The target was a DUF1858 domain-containing protein from the Terrabacteria group.

Target sequence: MAISSKSKLREVLEDERAVAIIDEYIPGFVSNPELGPVAGMKMRVLLKFPQVGLPKEQIDEIIARLDALDAE

Starting nanobody, numbered sequentially rather than by an antibody scheme: EVQLVESGGGLVQPGGSLRLSCAASGFTFSSEFMSWVRQAPGKGLEWVATINDDGSEKDYVDSVKGRFTISRDNAKKSLYLQMNSLRAEDTAVYYCAKIDMDRVVRLYRGQGTLVTVSS

Modelled complex:
């Protein structure tokens, strides 16, 4: 139920709020059928891989927004 | 060709320690995030830890935090996992892994090294 950037990818993919945040920055990522091998990794680890291709400021924004979801 | 060779596994009692090593070749090691993953008997792969390219950032699955330390030596093209306070549930084959997060996610790993934690 509680979701944050420390949640596993598979848990993030089940939360519609988290999916919407990621879709804003990385359209198509959450619908990628090849995520199986990384489904158990923390979302914040995946976001920091260079192949994600976003500026650090945007990565930090995603992390902060994910971490705020259940803090309200 | 990516080659990863793990070593350092063995039989250890609960509470014990082991240090795993991984020798890497066939790619620019210093430019890649590296990970440890493990597979307990009859189970799927579990992500254990990841370290970024220069070693400044590390993260771990919650079950090993405070007990395991991932590290790297880019000059030696080597990845390490220091495992302390080992528990029976840490018993697994441990794999050094390179994960490509391209459009087709790929996980490269060696043949693994067996860690058995048993009294």
């Amino acid at each position: 139920m509680a979701i944050s950037s420390k949640s596993k990818l598979r848990e993030v993919l089940e939360d519609e709020r988290a999916v919407a945040i990621i879709d804003e920055y990385i359209p198509g990522f959450v619908s990628n059928p090849e995520l199986g091998p990384v489904a158990g990794m923390k979302m914040r680890v995946l976001l920091k891989f260079p192949q994600v291709g976003l500026p650090k400021e945007q990565i930090d924004e995603i992390i902060a927004r994910l971490d705020a979801l259940d803090a309200e | 060709e990516v080659q990863l060779v793990e070593s350092g596994g063995g039989l250890v009692q609960p509470g014990g320690s082991l240090r795993l090593s991984c020798a890497a070749s066939g790619f620019t090691f210093s430019s890649e995030f590296m990970s440890w993953v493990r597979q307990a008997p009859g189970k799927g792969l579990e992500w254990v830890a990841t370290i970024n390219d220069d070693g400044s950032e590390k993260d771990y699955v919650d079950s090993v935090k405070g007990r395991f330390t991932i590290s790297r030596d880019n000059a030696k093209k080597s990845l390490y996992l220091q495992m302390n306070s080992l528990r029976a549930e840490d018993t697994a084959v441990y794999y050094c892994a390179k994960i490509d997060m391209d459009r087709v996610v790929r996980l490269y790993r060696g043949q693994g090294t067996l860690v058995t934690v048993s009294s």

All structures and effects on binding described here were computed, and none was tested by experiment.

The first mutant carried p.Thr50Arg in the nanobody's CDR2, where threonine had rested against the target's Val45 and Phe49. It ranked far worse than its parent, the starting design. The complex could no longer be modelled with confidence, so the explanation was only an inference: a long, charged arginine probably fitted poorly against those two hydrophobic side chains.

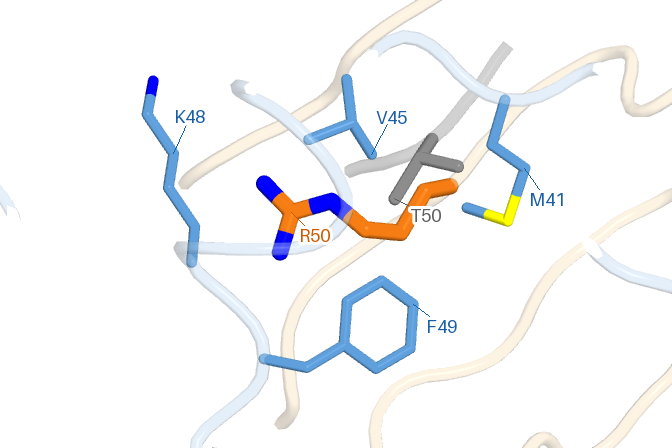
The p.Thr50Arg site, with the old side chain in gray, the new one in orange, and target Met41, Val45, Lys48 and Phe49 in blue. Only one of the repeated predictions is pictured each time, with dashes for its possible hydrogen bonds; the description keeps to bonds found in a majority of the models.

In CDR3, p.Met101Gln replaced a methionine that touched the target's Phe29, Leu46, Phe49 and Gln51. The mutation was predicted to be severely damaging. Again, no reliable placement on the target emerged. Glutamine is close to methionine in length, which suggested that the trouble lay in bringing a polar amide into a largely oily patch.

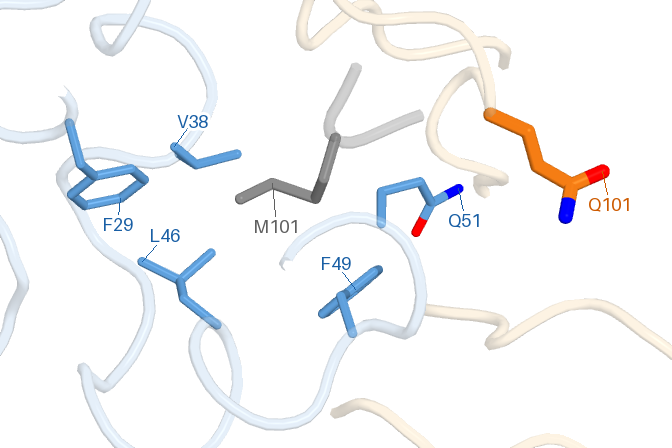
The p.Met101Gln mutant laid onto the parent's pose, with target Phe29, Val38, Leu46, Phe49 and Gln51.

Further along CDR3, p.Val104His changed a valine that had no consistent partner on the target. This mutant ranked better and became the parent. The histidine lay against the target's Glu34 and formed a hydrogen bond with it. The gain likely came from that new interaction, since a histidine ring can donate a hydrogen bond and a valine side chain cannot.

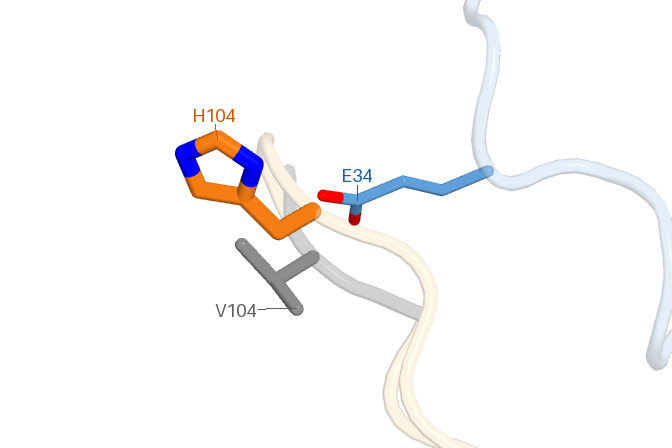
The p.Val104His site beside target Glu34.

Back in CDR2, p.Asp59Ser replaced an aspartate that formed salt bridges with the target's Lys42 and Arg44 and leaned on its Val45. The mutant was expected to be a weaker binder than the parent. Serine only grazed Val45, and both bridges were gone. A potentially repulsive approach between nanobody Lys65 and target Arg44 also disappeared, but apparently this did not make up for the lost attraction.

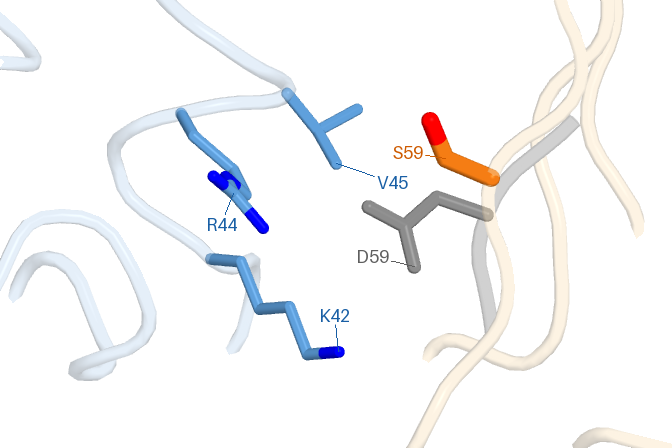
The p.Asp59Ser site with target Lys42, Arg44 and Val45.

In CDR1, p.Phe33Leu exchanged a ring that contacted the target's Lys48, Phe49 and Pro50 for a branched side chain. The change was predicted to be tolerated, with no clear gain, and the parent was kept. Leucine still reached Lys48 and Phe49 but not Pro50. Elsewhere, nanobody Thr50 lost touch with target Phe49, as did nanobody Val105 with target Val38. These losses seemed to cost little overall.

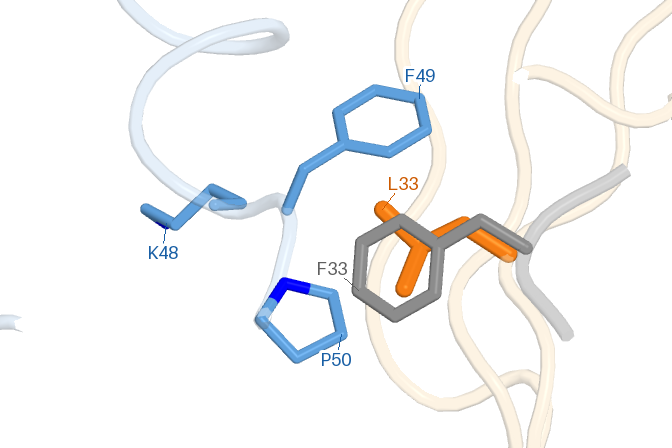
The p.Phe33Leu site with target Lys48, Phe49 and Pro50.

The mutation p.Met101Leu returned to the CDR3 methionine lying among the target's Phe29, Leu46, Phe49 and Gln51. It was predicted to be advantageous and joined His104 in the new parent. Leucine kept Leu46 and Phe49, gave up Phe29 and Gln51 in this model, and picked up Val38. It probably suited that hydrophobic cluster by staying nonpolar while offering a more compact, less flexible shape.

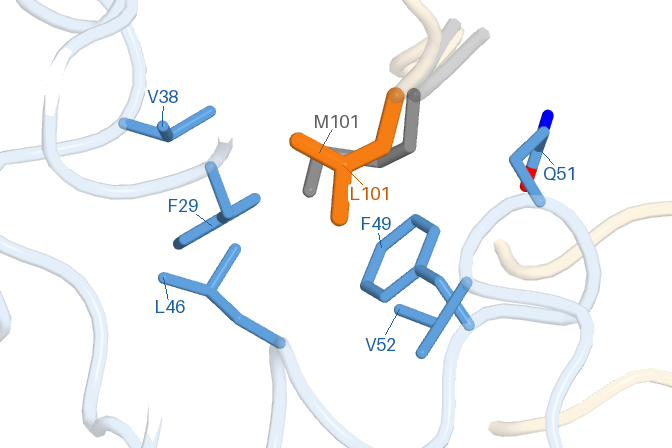
The p.Met101Leu site among target Phe29, Val38, Leu46, Phe49, Gln51 and Val52.

Next, p.Phe33Met replaced the CDR1 ring that sat against the target's Lys48, Phe49 and Pro50. The mutant ranked about level with the parent and was not carried forward. Methionine held on to Lys48 and Phe49 but missed Pro50, and nanobody Thr50 again parted from target Phe49. An aromatic ring appeared to be dispensable here.

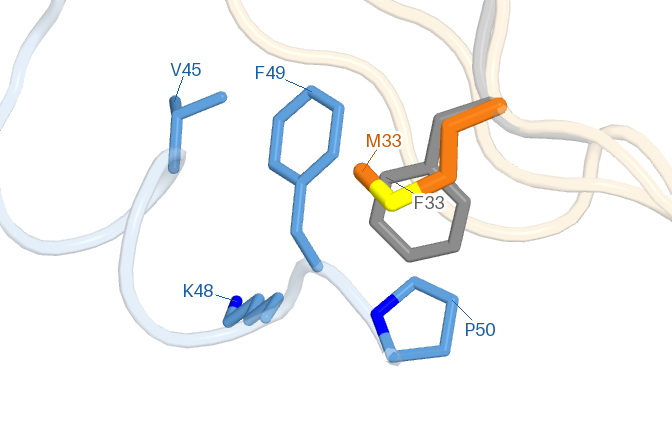
The p.Phe33Met site with target Val45, Lys48, Phe49 and Pro50.

With p.Asp59Asn, an amide took the place of the CDR2 carboxylate that paired with the target's Lys42 and Arg44, next to Val45. The result ranked far worse. Asparagine preserved the Val45 contact but made neither salt bridge, and nanobody Lys65 was again no longer near target Arg44. Because asparagine and aspartate are almost the same size, the comparison pointed to the negative charge as the important property.

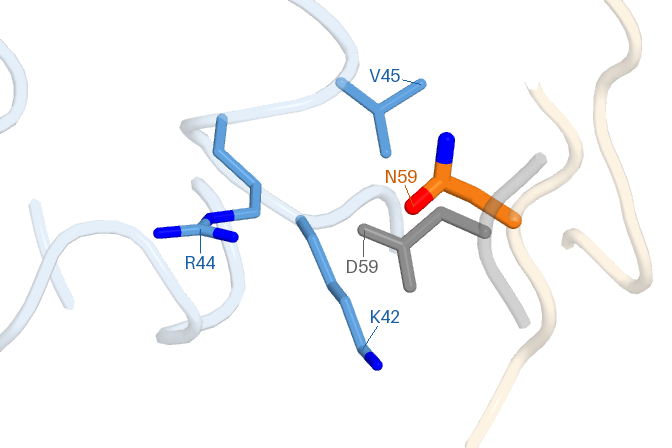
The p.Asp59Asn site with target Lys42, Arg44 and Val45.

The mutation p.Asp59Tyr put an aromatic ring at the same position, in place of the aspartate touching target Lys42, Arg44 and Val45. This mutant was expected to be a much weaker binder. Tyrosine lay against the target's Val45 and Lys48, but both salt bridges vanished, along with the one between nanobody Glu57 and target Lys48. Added surface was seemingly a poor substitute for paired charges.

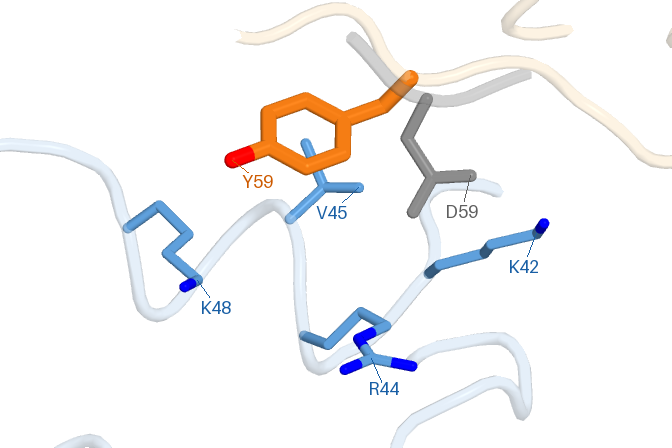
The p.Asp59Tyr site with target Lys42, Arg44, Val45 and Lys48.

Then p.Asp59Ser was tried on the parent that now carried Leu101, where the aspartate still bridged to target Lys42 and Arg44 and touched Val45. It ranked worse, as it had before. Serine again made only a glancing contact with Val45, and nanobody Lys65 was no longer close to target Arg44. Lost charge was the likely cause, though the contacts did not explain why serine cost less than asparagine.

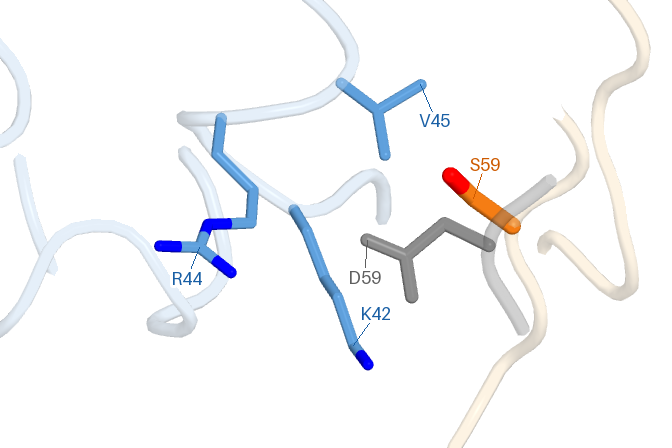
The p.Asp59Ser site in the Leu101 background, with target Lys42, Arg44 and Val45.

In CDR1, p.Phe33Asn introduced a small polar residue where phenylalanine met the target's Lys48, Phe49 and Pro50. The ranking was essentially unchanged, and Phe33 stayed. Asparagine touched only Phe49. With leucine, methionine and asparagine all tolerated, the ring's wider contacts appeared to contribute little, a reminder that a residue can touch several partners without being essential.

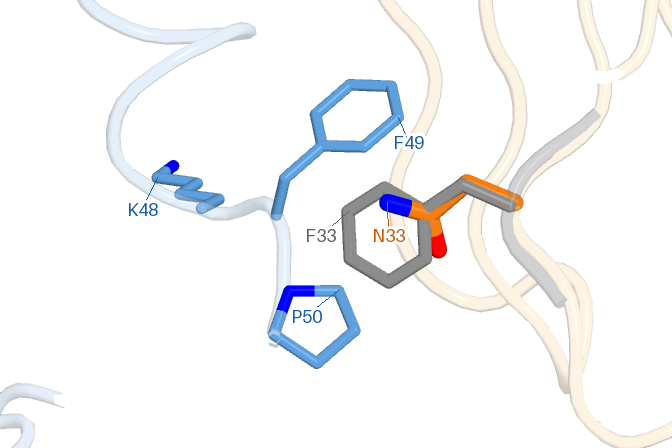
The p.Phe33Asn site with target Lys48, Phe49 and Pro50.

The CDR3 mutation p.Ile99Thr altered an isoleucine that, in this parent, rested on the target's Met41 and Phe49. It was predicted to be damaging. Threonine retained Phe49 but lost Met41, and a backbone hydrogen bond between nanobody Arg103 and target Asn32 also went. The shorter, more polar side chain probably covered this hydrophobic surface less well.

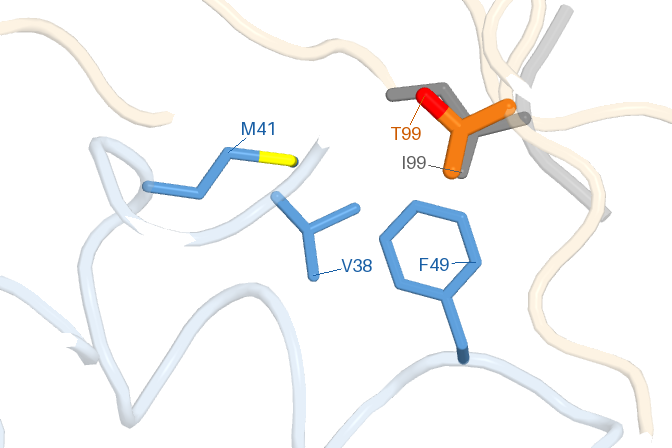
The p.Ile99Thr site with target Val38, Met41 and Phe49.

Two residues along, p.Leu101Ile swapped in an isomer of the leucine that contacted the target's Val38, Leu46 and Phe49. The mutant ranked worse than the parent. Isoleucine reached Leu46 and Phe49 but not Val38. Hydrophobicity alone was apparently not enough, and branching closer to the backbone may have spoiled the fit.

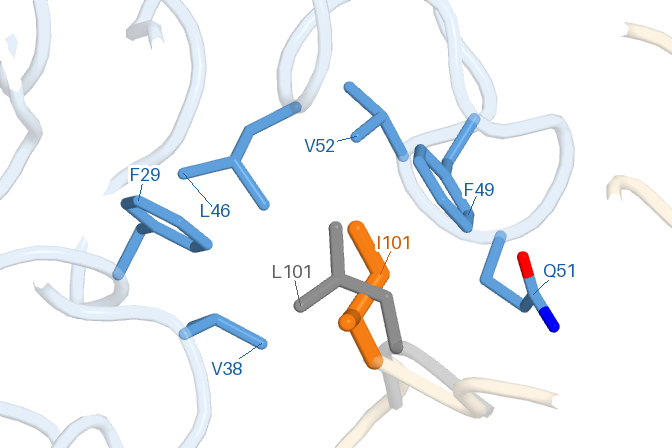
The p.Leu101Ile site among target Phe29, Val38, Leu46, Phe49, Gln51 and Val52.

With p.Leu101Tyr, a phenol ring replaced that same leucine against target Val38, Leu46 and Phe49. A weaker binder was predicted. Tyrosine, like isoleucine, kept Leu46 and Phe49 and missed Val38, despite its greater size. That shared loss supported the idea that leucine's shape let it engage all three together.

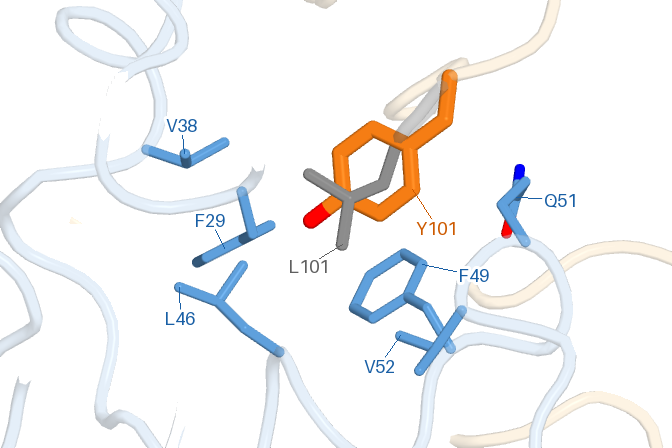
The p.Leu101Tyr site among target Phe29, Val38, Leu46, Phe49, Gln51 and Val52.

In CDR2, p.Asp59Leu placed a nonpolar side chain where aspartate paired with target Lys42 and Arg44 and touched Val45. The change was predicted to be highly damaging. Leucine contacted the target's Val45 and Lys48 but could form no salt bridge, and a backbone hydrogen bond between nanobody Val105 and target Glu34 was lost too. As with every other replacement here, removal of the charge was the likeliest cause.

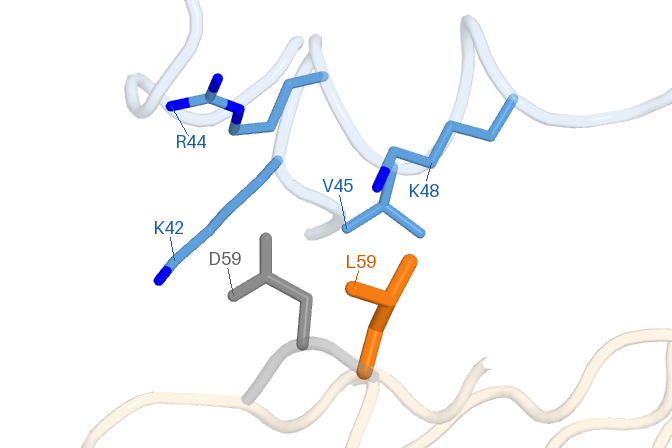
The p.Asp59Leu site with target Lys42, Arg44, Val45 and Lys48.

Nearby in CDR2, p.Glu57Tyr replaced a glutamate that formed a salt bridge with the target's Lys48. The mutant was expected to be a stronger binder and became the parent. Tyrosine lay against Lys48 without the bridge. Lysine has a long hydrocarbon stem, and covering it with a ring may have been worth more than this particular charge pair.

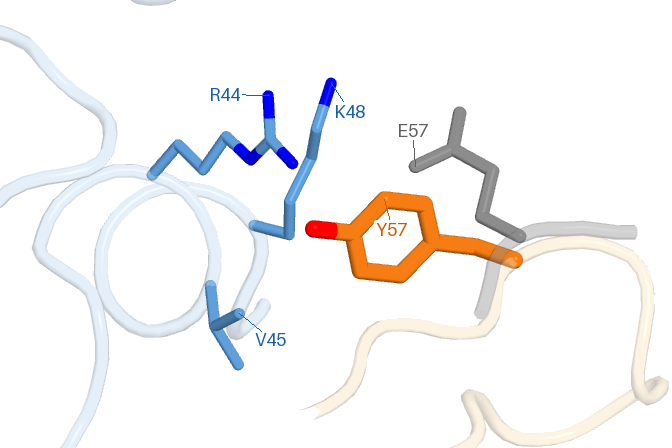
The p.Glu57Tyr site with target Arg44, Val45 and Lys48.

That mutant was the best design overall. It combined p.Glu57Tyr, p.Met101Leu and p.Val104His, ranked far better than the starting nanobody, and had a confidently predicted interface.

Final sequence: EVQLVESGGGLVQPGGSLRLSCAASGFTFSSEFMSWVRQAPGKGLEWVATINDDGSYKDYVDSVKGRFTISRDNAKKSLYLQMNSLRAEDTAVYYCAKIDLDRHVRLYRGQGTLVTVSS

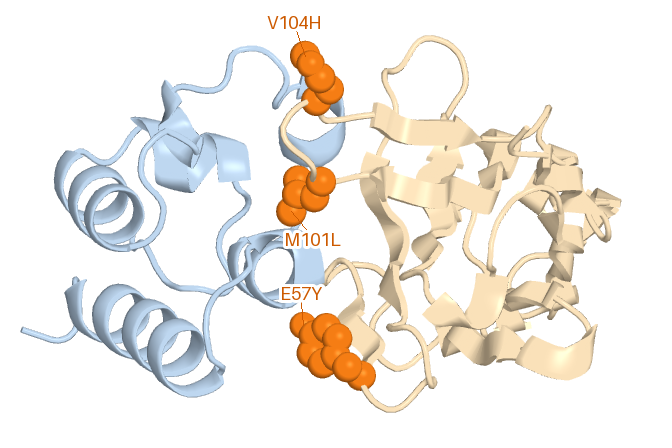
The whole final complex, with the target in pale blue, the nanobody in pale orange, and its Tyr57, Leu101 and His104 side chains as orange spheres.

So what did this target want from a binder? The predictions favored a negative charge at nanobody position 59, facing the target's Lys42 and Arg44, together with well-fitted nonpolar side chains on the patch formed by target Val38, Met41, Leu46 and Phe49. Nanobody Ile99 and Leu101 were the best of those tried there. They also favored a hydrogen-bonding histidine at position 104 for target Glu34, and tyrosine over glutamate at position 57 against target Lys48. The nanobody's framework residues Trp47, Tyr60 and Asp62 all contacted target Lys42 as well, but their importance was not probed, while position 33 accepted varied side chains.

The predictions argued against neutralizing Asp59, putting arginine in place of the small Thr50, or making positions 99 and 101 more polar. At position 101 shape appeared to matter too, with leucine preferred over methionine, isoleucine and tyrosine.